The target is a DUF4160 domain-containing protein from Enterobacterales.

Target sequence: MKICSVYGTDIVMFTRDEHCPPHVHANTNNCDLRIEFSFLHNDVRLLDATPVKNKPKIRDIQALCAEMKKEVNLTKVREAWVSVIGNVCLKNKYLFCFENELLLEPEYMDKKILNANYDSKQKVTILTIEGISETIEVEL

Starting minibinder sequence: SLEDIIDNTDSEEVLIEIAKMLGKEMHKNGVTKEVYKLMSKILKKLAPSNIQLIYDEETGEVEPVRTKQQGEFTKNGEPIIHN

A model of the two together, with the target as the first chain:
């Protein structure tokens, strides 16, 4: 699925056999670039380049990342990732929740993220946290 | 000491960097009472800015996020609001 293009290079989301973290692909200079995006913030970064010997110049990588950072592209890719992959990649992640009064042993300082939903209209990721009665809204 | 740095800084960036160090420490060596105390201080200082911390238990990485709610909660999961 094509998300956007920069100077003739397409940035695409693969729809099969993809794993966390959330990412897209750009193929240029006979090199596959995996570019990470997030449901927790709006930064975009290069994960890796395969093969490394064909890695494009940093200026070209930065242009790809800058295009992906645009709100319309982040919205499109986040919606596409949830639709195809079915999750926001928050497995094994915890919210640090400290009380003003320490009532529990130290191992209770974090609470598991049980579920997460991306809301593109409100520009939030909505977290359901173990032991917290209200949802937590991460601003994007 | 880290406690003195935490107590005397107003820099969110410094607080976040210390939290990342503590996350790596927790991942490697588990949660001690001292680490818990330091993280609690950091979270309390970040709460007015609506910054909360996400921890990855497989890597020990700590990631700051900005939320609509402050990041302090009672044992029963109710939010603690600071004005």
């Amino acid at each position: 699925m094509k998300i956007c293009s920069v100077y003739g290079t397409d940035i695409v989301m693969f729809t099969r056999d993809e794993h966390c973290p959330p990412h897209v692909h750009a193929n240029t200079n006979n090199c596959d670039l995996r570019i990470e995006f997030s449901f927790l913030h709006n930064d975009v970064r290069l994960l890796d380049a395969t093969p490394v010997k064909n890695k494009p110049k940093i200026r070209d990588i930065q242009a790809l990342c800058a295009e992906m950072k645009k709100e319309v592209n982040l919205t499109k890719v986040r919606e596409a990732w949830v639709s195809v992959i079915g999750n926001v990649c928050l497995k094994n992640k915890y919210l640090f929740c400290f009380e003003n009064e320490l009532l529990l042993e130290p191992e209770y300082m974090d609470k598991k993220i049980l579920n997460a939903n991306y809301d593109s209209k409100q520009k939030v990721t909505i977290l359901t946290i173990e032991g917290i009665s209200e949802t937590i809204e991460v601003e994007l | 000491s880290l406690e003195d740095i935490i107590d005397n800084t107003d820099s969110e960036e410094v607080l976040i960097e210390i939290a990342k160090m503590l996350g790596k420490e927790m991942h490697k060596n588990g949660v001690t009472k001292e680490v818990y105390k330091l993280m609690s201080k950091i979270l309390k200082k970040l709460a007015p800015s609506n910054i909360q911390l996400i921890y990855d238990e497989e890597t020990g990485e700590v990631e700051p996020v900005r939320t609509k709610q402050q990041g302090e909660f009672t044992k029963n999961g109710e939010p603690i609001i600071h004005n």

Every structure and every effect on binding described here comes from computation, not experiment.

The first candidate carries Ile80Leu in the binder's fourth strand, where isoleucine only grazes the target's Asn100. Predicted binding is essentially unchanged, so the starting design remains the best design so far. Leucine reaches Asn100 just as faintly, probably too faintly for its different branching to matter.

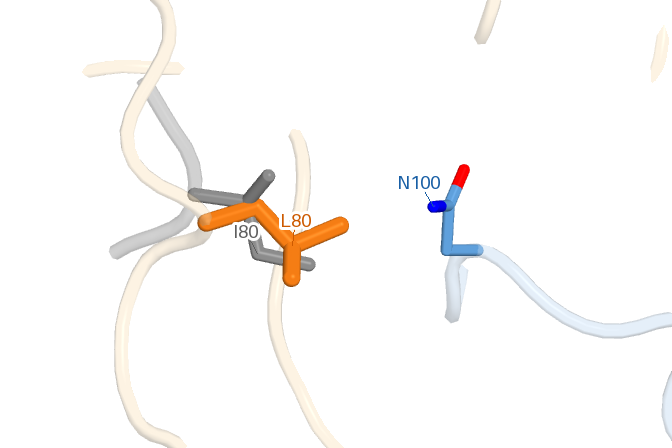
Ile80Leu beside target Asn100, with the old side chain in gray, the new one in orange and the target in blue. Here and below, any dashes link polar atoms that lie close in one sampled model; the text follows the consensus of the predictions, so the two can differ.

Ser40Phe replaces a small residue in the binder's third helix that rests against target Phe98. The candidate scores level with the start and is set aside. The ring keeps Phe98 and reaches target Leu102, while binder Tyr36 gains target Leu103 and binder Ile54 loses target Leu95. These shifts may offset one another.

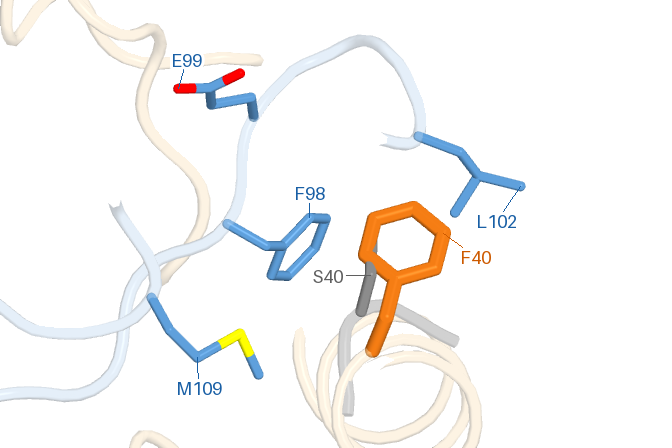
Ser40Phe with target Phe98, Glu99, Leu102 and Met109.

Ile54Val shortens a side chain in the binder's first strand that touches target Leu40, Lys93, Leu95 and Ile113. Predicted affinity holds steady, and isoleucine stays. Valine retains only Leu40 and Lys93, which suggests that a smaller branched, strand-favoring residue is enough here.

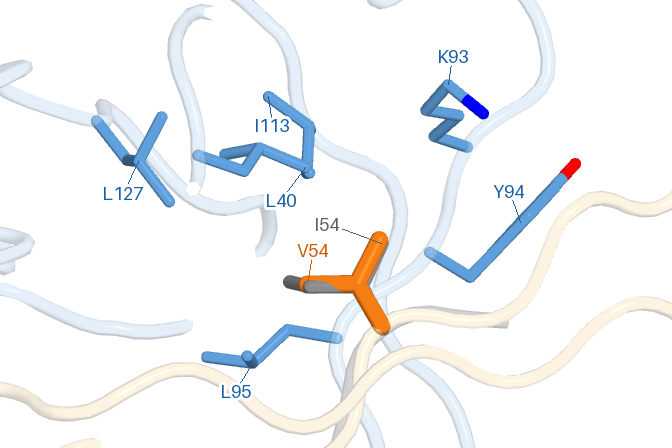
Ile54Val among target residues including Leu40, Lys93, Leu95 and Ile113.

In the binder's third strand, Glu72Asp alters a residue that just brushes target Phe98 and Asn100. The prediction hardly moves, and the edit is dropped. Aspartate lies against Phe98 and hydrogen bonds to its backbone, but the cost of taking water away from a charged group may cancel that gain.

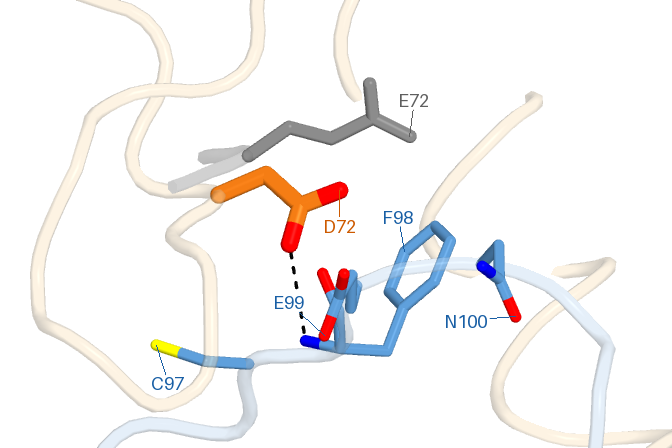
Glu72Asp with target Cys97, Phe98, Glu99 and Asn100.

Gly77Val adds a side chain in the binder's fourth strand, where glycine shares a backbone hydrogen bond with target Ser133. This candidate comes out about even with the start and is not kept. Valine touches target Ile132, but the hydrogen bond disappears and binder Phe73 loses Ile132, so the edit seems merely to exchange contacts.

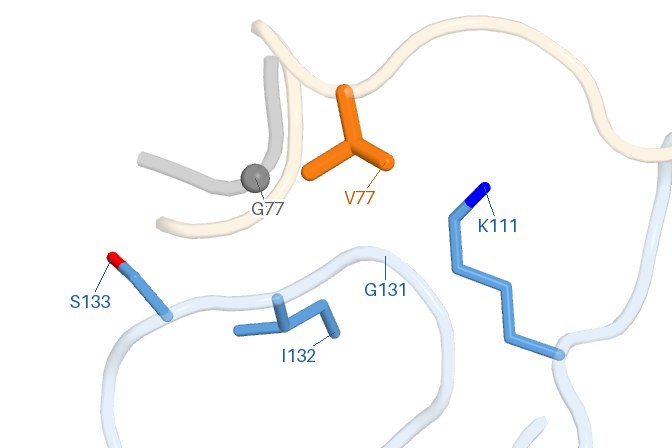
Gly77Val with target Lys111, Gly131, Ile132 and Ser133.

Asn76Arg changes a binder loop residue in marginal contact with target Gly131. Predicted binding stays much the same, and asparagine is retained. Arginine also only skims Gly131, apparently finding no partner for its charge.

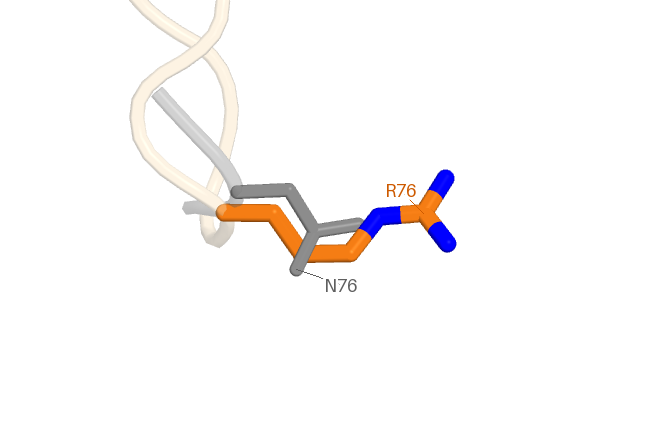
Asn76Arg, with no target residue near enough to be drawn.

Lys75Asp reverses the charge of a binder loop residue lying against target Glu99. The candidate scores on a par with the start, so lysine stays. Aspartate puts its negative charge near that of Glu99. The two should repel, but an exposed loop may let water screen them.

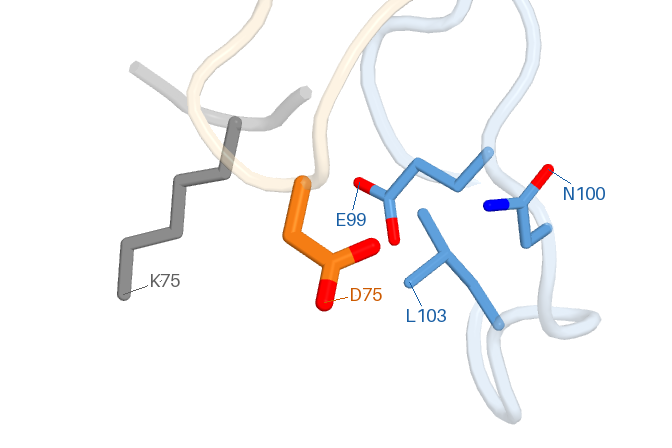
Lys75Asp with target Glu99, Asn100 and Leu103.

Glu58Asp trims a binder loop residue that touches and hydrogen bonds to target Asn92. Predicted affinity shows no real change, and the edit is left out. Aspartate preserves both interactions, so the extra length of glutamate appears unnecessary.

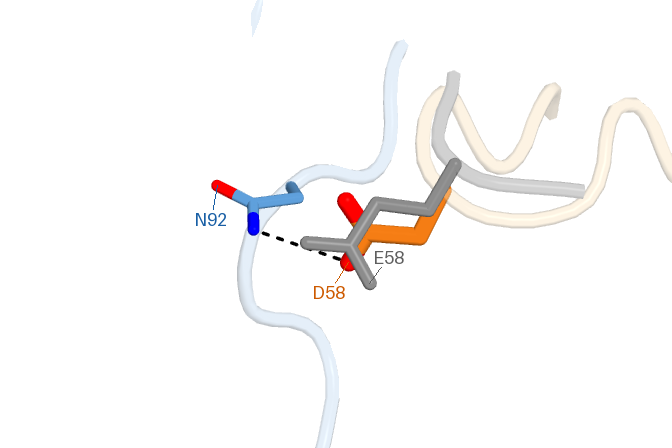
Glu58Asp beside target Asn92.

In the binder's second strand, Val65Leu enlarges a residue nestled against target Leu40 and Val138. Predicted binding is weaker, and the start remains the best design so far. Leucine holds Val138 but loses Leu40, and binder Thr67 parts from target Glu137 and Val138. Valine branches close to the backbone and suits strands; the longer leucine probably fits this spot less well and disturbs its neighbors.

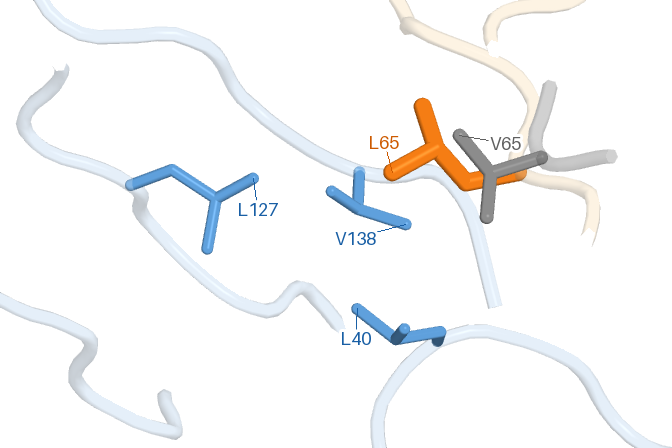
Val65Leu with target Leu40, Leu127 and Val138.

Gln52Tyr puts an aromatic ring in the binder's first strand, where glutamine contacts target Leu95. The prediction is roughly a tie, and glutamine stays. Tyrosine meets the same Leu95 and finds no new partner, while gains and losses elsewhere seem to balance.

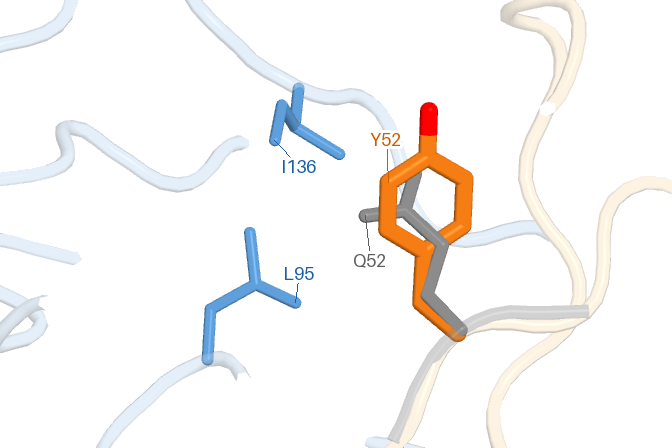
Gln52Tyr with target Leu95 and Ile136.

Gly71Ile changes a position in the binder's third strand that has no consistent contact with the target. The candidate comes out ahead in the prediction and becomes the best design so far. Isoleucine settles against target Ile136, likely burying nonpolar surface while steadying the strand better than flexible glycine. Nearby, binder Lys68 gains target Val124 and binder Gln69 bonds to the backbone of target Thr135, although binder Thr67 loses some contact.

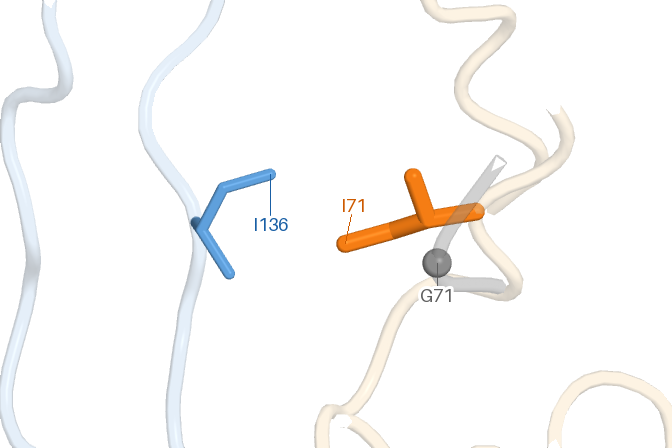
Gly71Ile beside target Ile136.

With Ile71 in place, Met26Ile alters a residue in the binder's second helix that touches target Phe96. Predicted affinity increases, and this edit is carried forward too. Isoleucine now leans on target Met109, and binder Ser40 gains a hydrogen bond to the backbone of target Phe98. A stiffer hydrophobic side chain may seat the helices better, though the change of partners alone does not explain the gain.

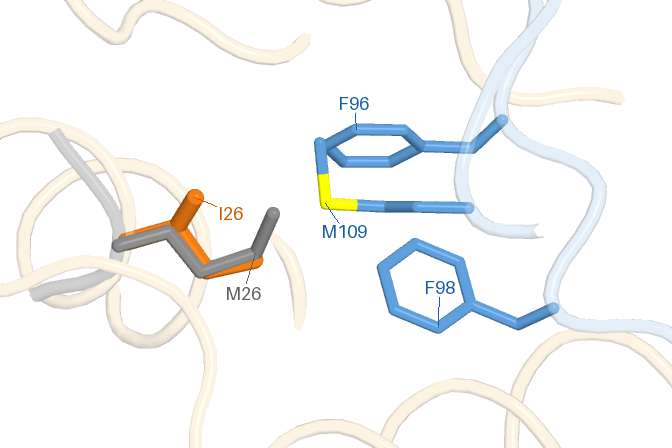
Met26Ile with target Phe96, Phe98 and Met109.

On the design carrying Ile26 and Ile71, Glu57Arg reverses a charge in a binder loop. The glutamate touches target Asn92 and Tyr94, with a backbone hydrogen bond to the former and another hydrogen bond to the latter. This candidate scores above the best design so far and takes its place. Arginine keeps the backbone bond and still lies along Tyr94, gives up the other interactions, and forms a salt bridge with target Asp110. That pairing of opposite charges is the likely source of the gain.

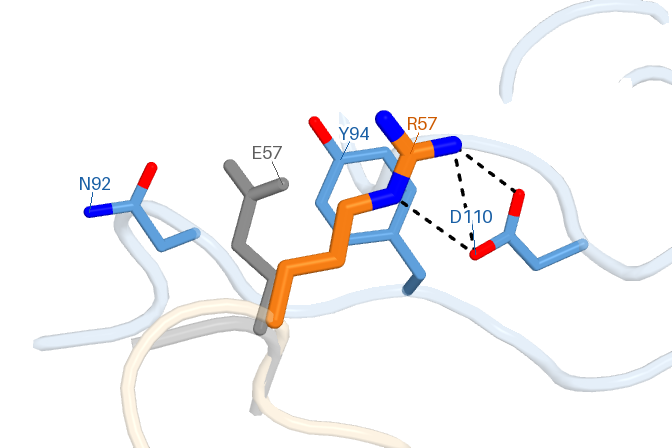
Glu57Arg with target Asn92, Tyr94 and Asp110.

Lys68Arg changes a binder loop residue that contacts target Val124, Glu137 and Glu139, holding Glu137 through both a backbone hydrogen bond and a salt bridge. Predicted binding is comparable to that of the best design so far, and lysine stays. Arginine keeps Val124 and the backbone bond, loses the salt bridge and Glu139, and hydrogen bonds to the backbone of target Gln122, apparently an even trade.

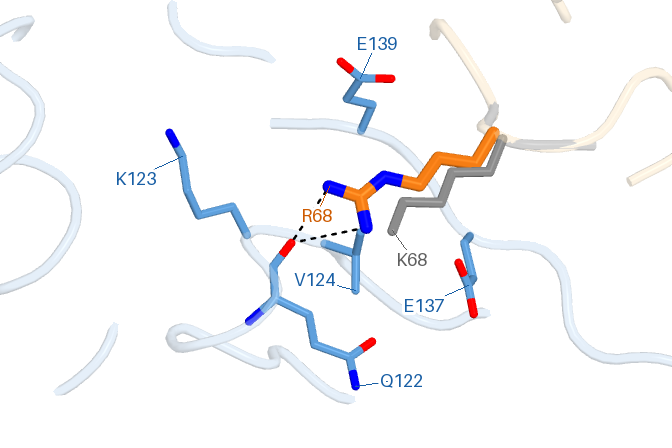
Lys68Arg with target Gln122, Lys123, Val124, Glu137 and Glu139.

Asp56Leu removes a charge from the binder's first strand, where aspartate forms a salt bridge with target Lys93. The candidate is neither clearly ahead nor behind in the prediction and is not kept. Leucine touches target Asn92 instead, while binder Arg57 swaps its backbone bond with Asn92 for a hydrogen bond to target Tyr94. The salt bridge may contribute little, or the new contacts may make up for it.

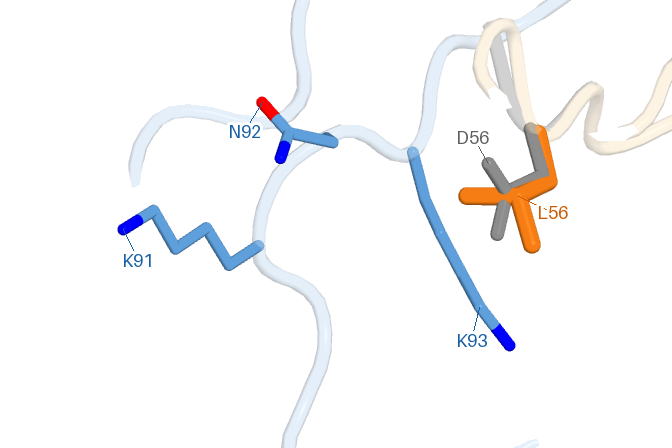
Asp56Leu with target Lys91, Asn92 and Lys93.

Arg57Lys returns to the binder loop residue that bonds to the backbone of target Asn92, lies along target Tyr94 and pairs with target Asp110. Predicted affinity is about the same, so arginine stays. Lysine reproduces all these interactions, supporting the idea that positive charge matters more here than the exact side chain.

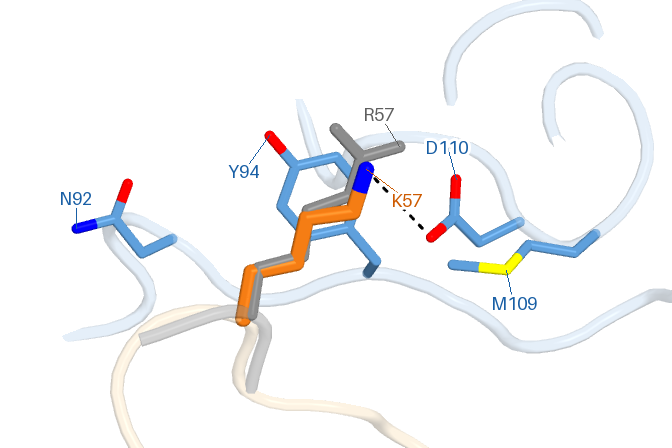
Arg57Lys with target Asn92, Tyr94, Met109 and Asp110.

The best design overall combines Met26Ile, Glu57Arg and Gly71Ile. It scores far above the start, and its interface is predicted with confidence.

Final sequence: SLEDIIDNTDSEEVLIEIAKMLGKEIHKNGVTKEVYKLMSKILKKLAPSNIQLIYDRETGEVEPVRTKQQIEFTKNGEPIIHN

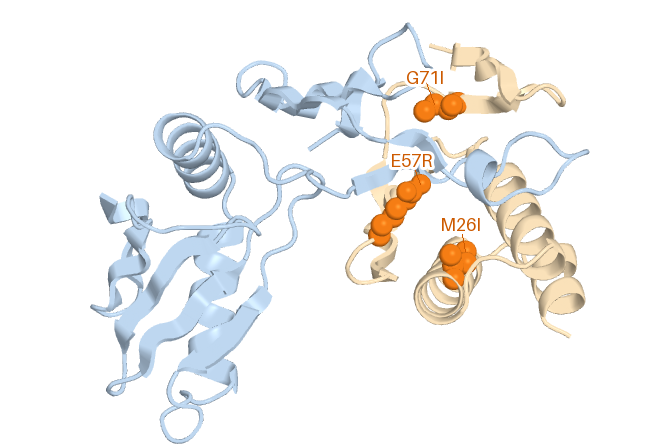
The whole final complex, with the target in pale blue, the binder in pale orange and the side chains changed by Met26Ile, Glu57Arg and Gly71Ile as orange spheres.

Against this target, the predictions favor a binder that pairs with its strands and covers the nonpolar surface beside them. Binder Leu53, Tyr55 and Arg57 make backbone hydrogen bonds with target Phe96, Tyr94 and Asn92, while binder Arg66 and Lys68 do so with target Glu139 and Glu137. From the binder's helices, Ile26, Tyr36, Met39 and Leu43 cover the target patch formed by Phe96, Phe98 and Met109, although of these helical positions only 26 is varied here.

For binder side chains, the predictions favor isoleucine over methionine at 26, isoleucine over glycine at 71 against target Ile136, and compact valine at 65 against target Leu40 and Val138. At 57 they favor arginine or lysine to pair with target Asp110. The choices to avoid are leucine at 65, glutamate at 57 and a missing side chain at 71. Binder positions 40, 52, 54, 56, 58, 68, 72, 75, 76, 77 and 80 each tolerate the one alternative tried without a clear gain, so an extra ring or hydrogen bond does not by itself mean stronger predicted binding.